# Nanobody mutations at the surface of a HigB toxin

The nanobody covers a patch of β-strands, with neighbouring helix and loop residues, on a type II toxin-antitoxin system HigB family toxin from Persicobacter psychrovividus. This surface mixes hydrophobic side chains with acidic and basic ones. All structures and binding outcomes here are computed predictions, and experiments might show something different.

Target sequence: MVKTRNRIISDKVIREFLLKHPTAKHVFERWLFDAKRGIFKNFDDLQKTFRAPDKAGKNIVFNIGGNKYRLVADIRMTENRAIFYILFVGTHKAYDQIKAEEL

Starting nanobody sequence: QVQLVESGGGLVQAGGSLRLSCTASGRTSSILKMAWFRQAPGKEREFLATVFWTDDDTYYMDSVKGRFTISRDKGKNTVYLQMDSLKPEDTAVYYCTARLVFDLIKRYWGQGTQVTVSS

Here is the predicted structure of the unmutated complex.
Amino acid sequence: MVKTRNRIISDKVIREFLLKHPTAKHVFERWLFDAKRGIFKNFDDLQKTFRAPDKAGKNIVFNIGGNKYRLVADIRMTENRAIFYILFVGTHKAYDQIKAEEL
Amino acid sequence: QVQLVESGGGLVQAGGSLRLSCTASGRTSSILKMAWFRQAPGKEREFLATVFWTDDDTYYMDSVKGRFTISRDKGKNTVYLQMDSLKPEDTAVYYCTARLVFDLIKRYWGQGTQVTVSS
Repeated sequence: MVKTRNRIISDKVIREFLLKHPTAKHVFERWLFDAKRGIFKNFDDLQKTFRAPDKAGKNIVFNIGGNKYRLVADIRMTENRAIFYILFVGTHKAYDQIKAEEL
Repeated sequence: QVQLVESGGGLVQAGGSLRLSCTASGRTSSILKMAWFRQAPGKEREFLATVFWTDDDTYYMDSVKGRFTISRDKGKNTVYLQMDSLKPEDTAVYYCTARLVFDLIKRYWGQGTQVTVSS
């Protein structure tokens, strides 16, 4: 059992997205579970838990549900925990309209 | 809600320096990070640099790295942009921006300050 818990700020962004995209619920719930429980001290640790995360400046881009969805977060990682500041949640098409490193 | 007011713009000769300031008021305890953008006439807005508010972590676009320095003074709720080795191409309106923890999707913008670099 992991004693240190990570924080997601804010789950509200994901819940609002899921109201419009209810079929995405299980893949985002899995992402949240992994993000809240993992031990992440650096980008390499993220790569061990998440498939093919990308850097965009200081931000991290996650592929959720295969290639269907994108989540962008500013992640502050310390020895004891990570804090995920969610800056964007959307479809792959919506993601193509933003510049993630500017978020 | 936060309000952002830029200052320090003006006319400067190429090779010179200028320091921009941006003071935040309102819900300043919620600031996650602040950033500078600029927009030259006829061009799209360009992201320049950001500073994370609590730990002073910074990021710069290659176009300004080494010449511009972003910094902040939490006590004054102020972010700075020190601009050195200025070029005519840096002529633009410079905008201060902020993201707040409780509404991270929204970006708050100042009114902008004009920087003009003469050759």

At the start, the binder's CDR1 reaches target D74, Y85 and L103, while CDR2 faces G57, K58 and R76. CDR3 lies over a hydrophobic area that includes target I9, V13, Y85 and L87, and framework residues meet K99, E101 and E102. Each variant is made from, and compared with, the best design so far, called the template.

## 1. I105->T

Binder I105, in CDR3, rests against target V13. With threonine here the design ranks better and becomes the template. T105 still touches V13, and elsewhere binder D57 settles against target K58. Threonine keeps isoleucine's branched shape while being smaller and more polar, so this contact probably does not need a large hydrophobic group.

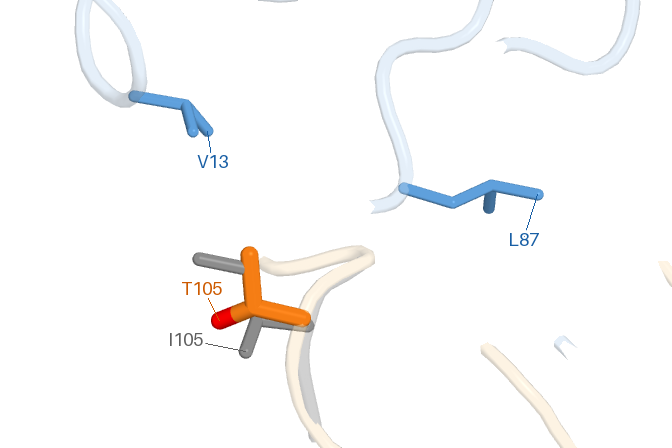
I105->T is shown with target V13 and L87, with the old side chain gray, the new one orange and target residues blue. These views use one predicted model apiece and draw its polar contacts as dashes; the text goes by what most predictions agree on, which may be fewer bonds.

## 2. D57->S

In CDR2, D57 lies against target K58 and forms salt bridges with K58 and R76. The variant is predicted to bind far worse, so aspartate stays. S57 manages only a hydrogen bond to R76. A neutral hydroxyl is probably a poor substitute for a negative charge between these basic residues.

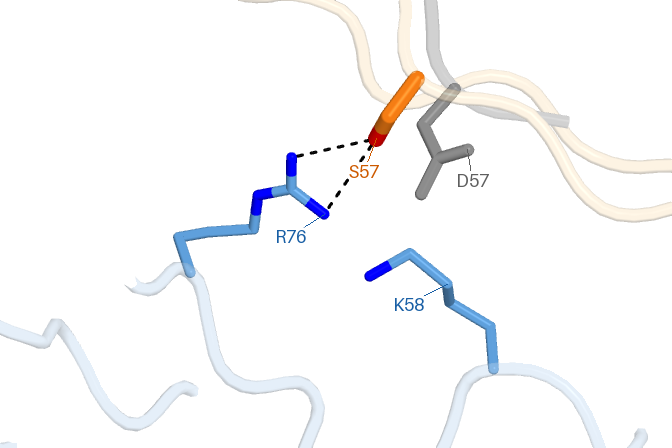
D57->S is shown beside target K58 and R76.

## 3. L104->F

In the current template, CDR3 residue L104 touches target Y85. Phenylalanine ranks far lower and is dropped. Its ring contacts target V13 and L87 instead of Y85, suggesting that it is too bulky for leucine's place and has to settle elsewhere.

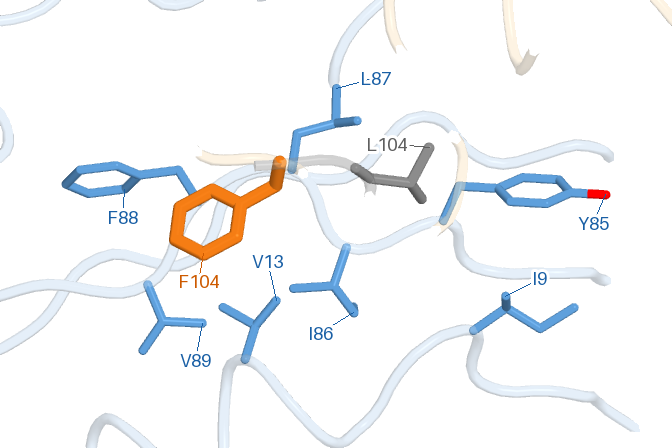
L104->F appears among target residues including I9, V13, Y85 and L87.

## 4. L32->S

Binder L32 leans on target Y85 from CDR1. Serine is predicted to weaken binding greatly, and the template keeps leucine. The model cannot place this variant reliably, so there are no new contacts to interpret. Loss of hydrophobic cover for the tyrosine ring is a plausible cause.

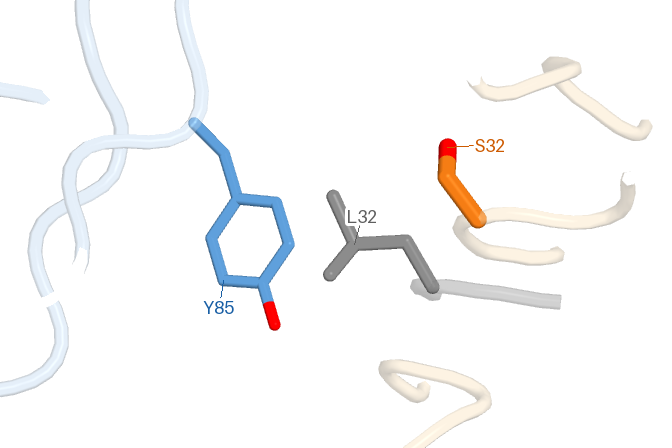
L32->S is shown with target Y85.

## 5. L32->A

The same leucine beside target Y85 now becomes alanine, which is small but nonpolar. This variant also ranks far worse and is discarded. Its position on the target is again uncertain. Since alanine has no hydroxyl, serine's polarity is unlikely to be the whole problem; the loss of leucine's bulk fits both results.

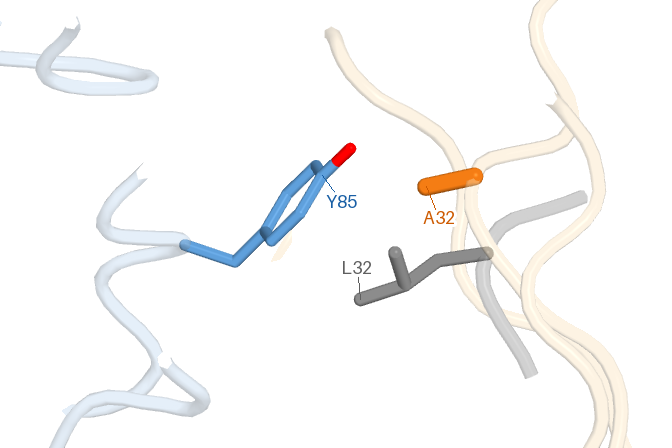
L32->A is drawn next to target Y85.

## 6. L104->P

Proline replaces binder L104, another neighbour of target Y85. The design ranks higher, and P104 joins T105 in the template. Proline touches target I9 as well as Y85, and binder T105 gains contact with target L87. Because its ring restricts the backbone, proline may hold CDR3 in a shape that suits this hydrophobic area.

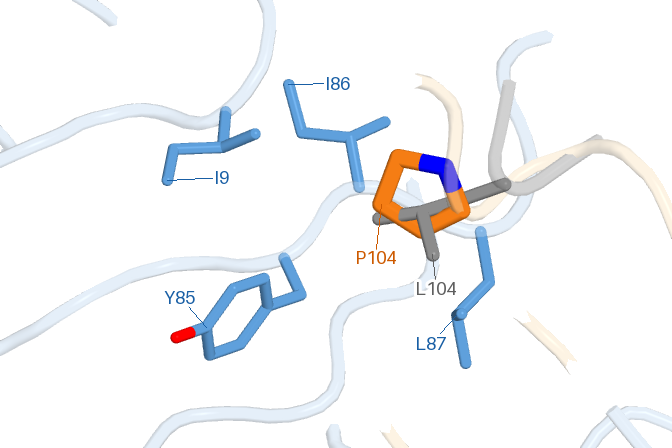
L104->P is shown with target I9, Y85, I86 and L87.

## 7. D55->Y

CDR2 residue D55 forms a salt bridge with target R76. By the model, the tyrosine variant is far less likely to bind, and it is set aside. Y55 lies against R76, but the charge pairing is gone. Aromatic rings can interact well with arginine, yet here that apparently cannot replace an acid.

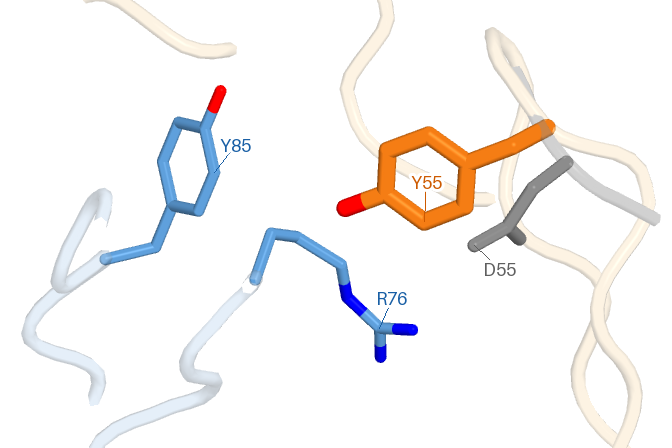
D55->Y appears with target R76 and Y85.

## 8. P104->V

Binder P104 sits against target I9 and Y85. Changing it to valine ranks far worse, so proline remains. V104 keeps Y85 but touches L87 in place of I9. As the two residues are similar in size, proline's ring shape or backbone constraint probably matters more than compactness alone.

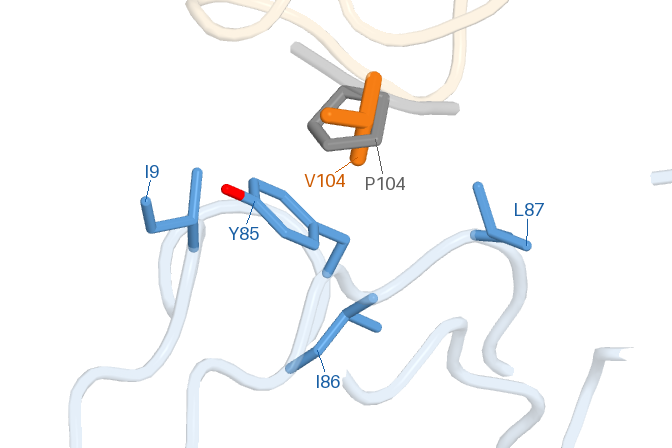
P104->V is drawn among target I9, Y85, I86 and L87.

## 9. K33->H

K33, in CDR1, makes a salt bridge with target D74 and hydrogen bonds to target N59 and the L103 backbone. Predicted binding is much weaker with histidine, and lysine is retained.

H33 offers only a hydrogen bond to D74, and the nanobody shifts on the toxin. Binder F47 moves from target E102 to K58, binder R45 and M61 meet target E102 and G57 respectively, and binder D57 loses its hold on target K58. Shorter and mostly neutral, histidine probably cannot anchor this polar cluster.

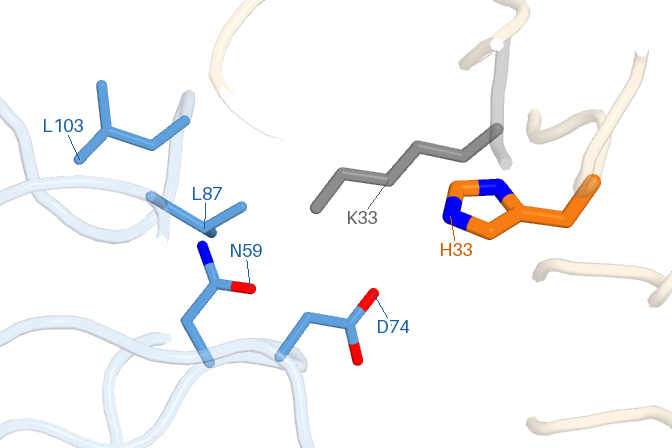
K33->H is shown with target N59, D74, L87 and L103.

## 10. F52->R

The ring of CDR2 residue F52 rests against target D74 and R76. Arginine ranks about the same, leaving the template unchanged. R52 forms a salt bridge with D74, while binder D57 loses its bridge to R76. The gain and the loss may roughly cancel.

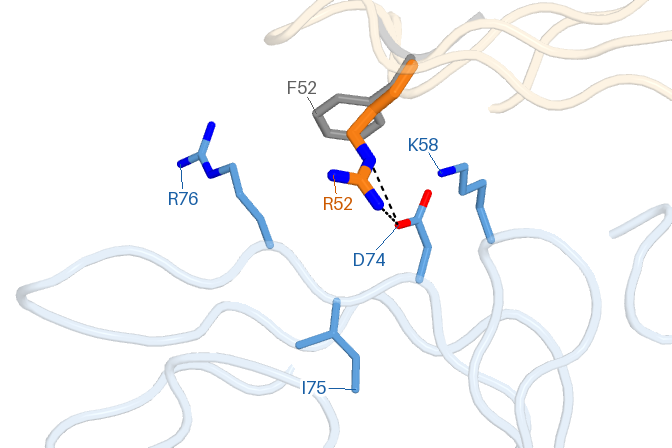
F52->R appears beside target K58, D74, I75 and R76.

## 11. D55->E

Binder D55, paired with target R76, is lengthened to glutamate. Predicted binding hardly changes, and the template keeps aspartate. E55 forms the same salt bridge. Together with the tyrosine result, this suggests that charge matters more here than exact length.

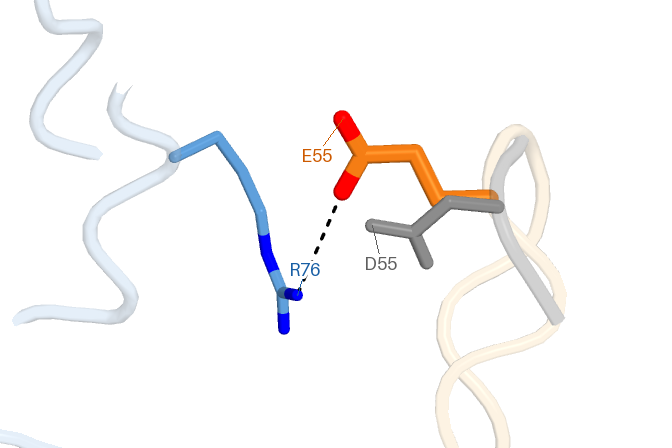
D55->E is shown with target R76.

## 12. K33->R

Arginine replaces the binder lysine that links target N59, D74 and the L103 backbone. The variant ranks about level with the template and is not adopted. R33 preserves those links, and binder F52 gains contact with target K58. However, R33 sits near the like charge of target R76, and binder D57 loses its bridge to R76. A long cation seems to suffice, with any benefit from arginine perhaps offset by repulsion.

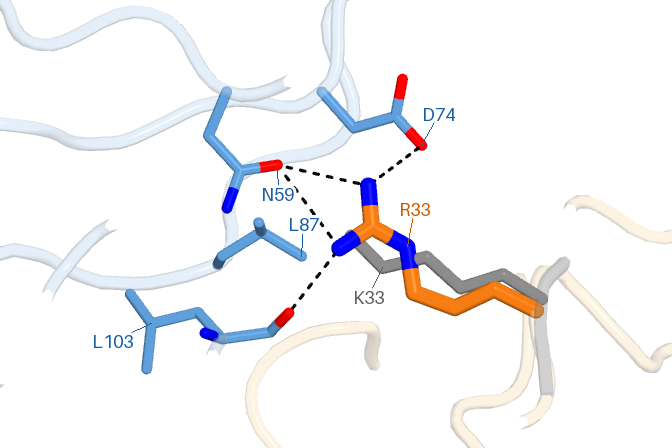
K33->R is drawn with target N59, D74, L87 and L103.

## 13. Y59->N

Y59, in CDR2, spreads across target G57, K58 and E101. Asparagine is predicted to bind worse, so tyrosine stays. The new side chain touches only K58, probably because it lacks the breadth and reach of a ring.

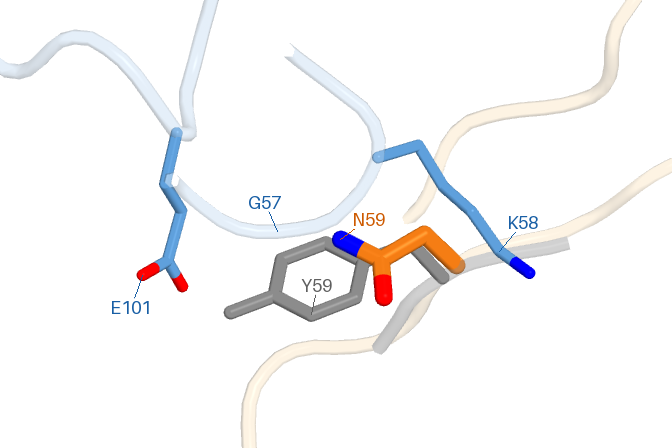
Y59->N is shown beside target G57, K58 and E101.

## 14. V101->I

CDR3 residue V101 contacts target Y85 in this template. The ranking is essentially unchanged with isoleucine, and valine is kept. I101 touches the same tyrosine, while binder F52 picks up target K58. There appears to be room for an extra carbon, but little to gain from it.

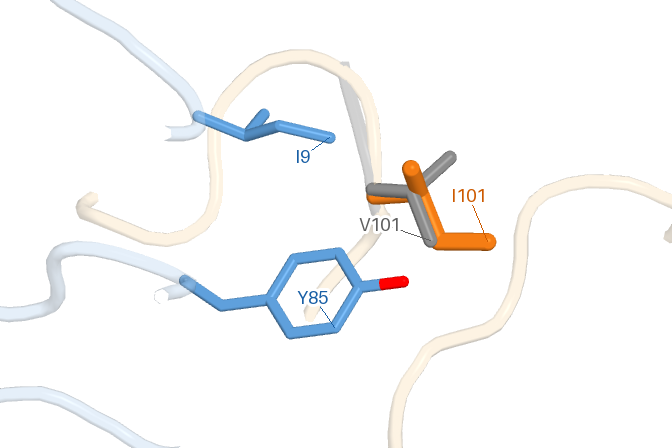
V101->I appears with target I9 and Y85.

## 15. F52->H

Histidine takes the place of binder F52, which lies against target D74 and R76. The mutation is predicted to strengthen binding and enters the template. H52 no longer rests on D74, but stays against R76 and forms a hydrogen bond with it. Binder Y59 also gains a hydrogen bond to target E101. A polar ring probably suits these charged surroundings by combining a flat face with a hydrogen-bonding edge.

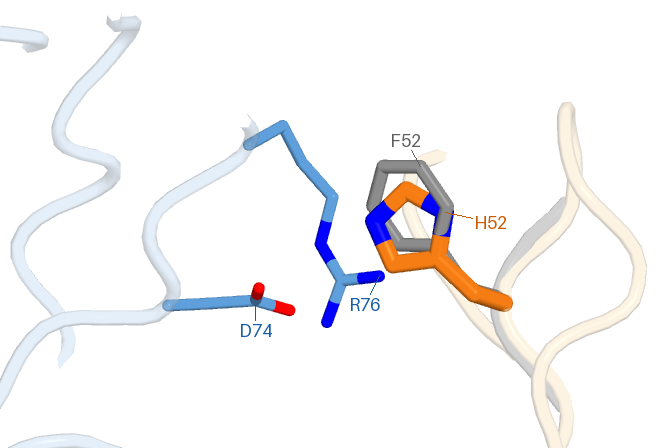
F52->H is shown with target D74 and R76.

## 16. Y59->V

Binder Y59 now covers target G57 and K58 while hydrogen bonding to E101. Valine ranks lower and is not carried forward. V59 reaches only K58, and binder M61 also loses contact with E101. Like asparagine, valine seems too short to span this surface.

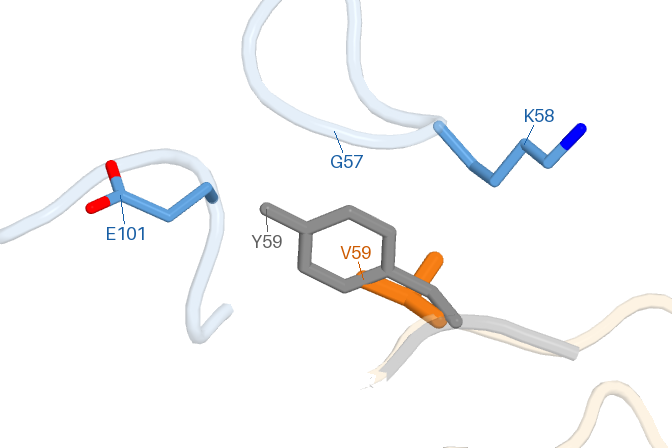
Y59->V is drawn beside target G57, K58 and E101.

## 17. L32->G

Glycine removes the side chain with which binder L32 meets target Y85. The model makes this variant less likely to bind, so leucine remains. G32 has no consistent contact with the target, although binder R99 gains one with target L87. Lost hydrophobic contact is again the likely cost. The contacts do not explain why the penalty is milder than with serine or alanine.

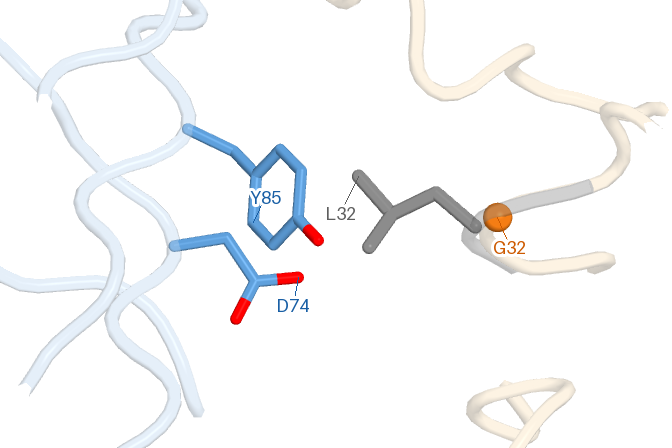
L32->G is shown with target D74 and Y85.

## 18. K33->Q

Binder K33, the partner of target N59, D74 and L103, becomes the polar but uncharged glutamine. The design ranks far lower and is discarded. Q33 only grazes target K58 and D74. Binder D57 loses its contact and salt bridge with target K58, which binder T50 now touches, and binder R99 trades target L103 for L87. With histidine and arginine for comparison, position 33 appears to need a positive charge on a long side chain.

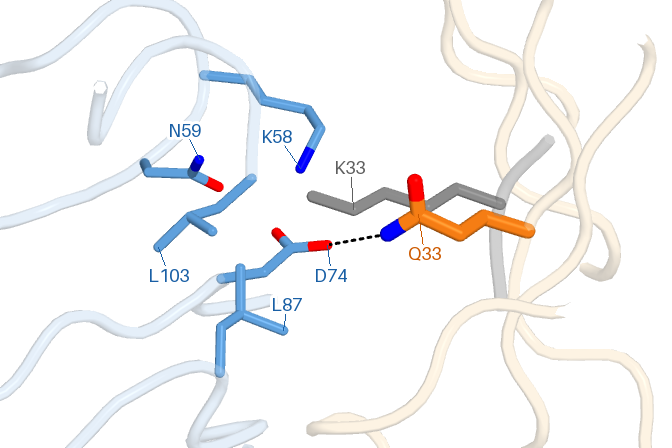
K33->Q appears among target K58, N59, D74, L87 and L103.

## 19. Y59->H

Histidine replaces binder Y59, which lies over target G57 and K58 and hydrogen bonds to E101. The variant is predicted to bind about as well as the template, which keeps tyrosine. H59 preserves these interactions and also rests against E101. A flat ring with a polar group is probably what this position needs.

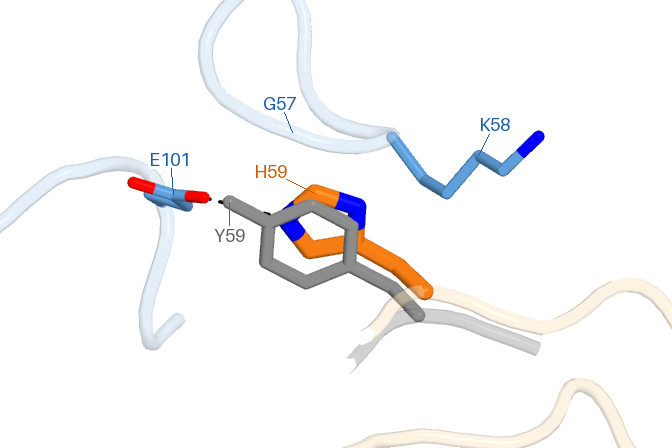
Y59->H is shown with target G57, K58 and E101.

## What this target wants from a binder

The best design overall carries F52->H/L104->P/I105->T. It ranks far better than the starting nanobody, and its interface is modelled with confidence.

Final nanobody sequence: QVQLVESGGGLVQAGGSLRLSCTASGRTSSILKMAWFRQAPGKEREFLATVHWTDDDTYYMDSVKGRFTISRDKGKNTVYLQMDSLKPEDTAVYYCTARLVFDPTKRYWGQGTQVTVSS

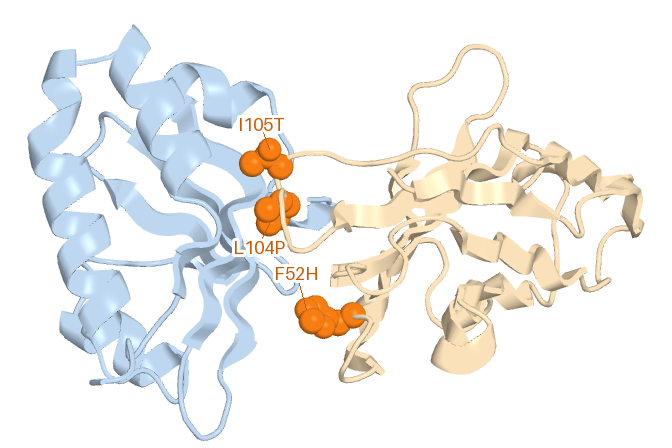
The whole final complex is shown with the target pale blue, the binder pale orange and the side chains that differ from the start as orange spheres.

On the charged part of the site, the predictions favor complementary charges. Binder position 33 needs lysine or arginine to join target N59, D74 and the L103 backbone. Position 55 takes either aspartate or glutamate opposite target R76, and position 57 prefers aspartate beside target K58 and R76. The neutral or mostly neutral replacements tried at these positions all rank far worse. An added salt bridge is no guarantee of improvement, as arginine at 52 shows.

Around those charges, the predictions favor rings that can hydrogen bond: histidine at binder position 52 against target R76, and tyrosine or histidine at 59 across target G57, K58 and E101. Short side chains without a ring are best avoided at 59.

On the hydrophobic part, they favor leucine at binder position 32 against target Y85, proline at 104 against I9 and Y85, and threonine at 105 beside V13 and L87. Binder position 101 accepts valine or isoleucine. The changes to avoid here are shrinking position 32 and putting phenylalanine or valine at 104, where shape seems to count for more than hydrophobicity alone.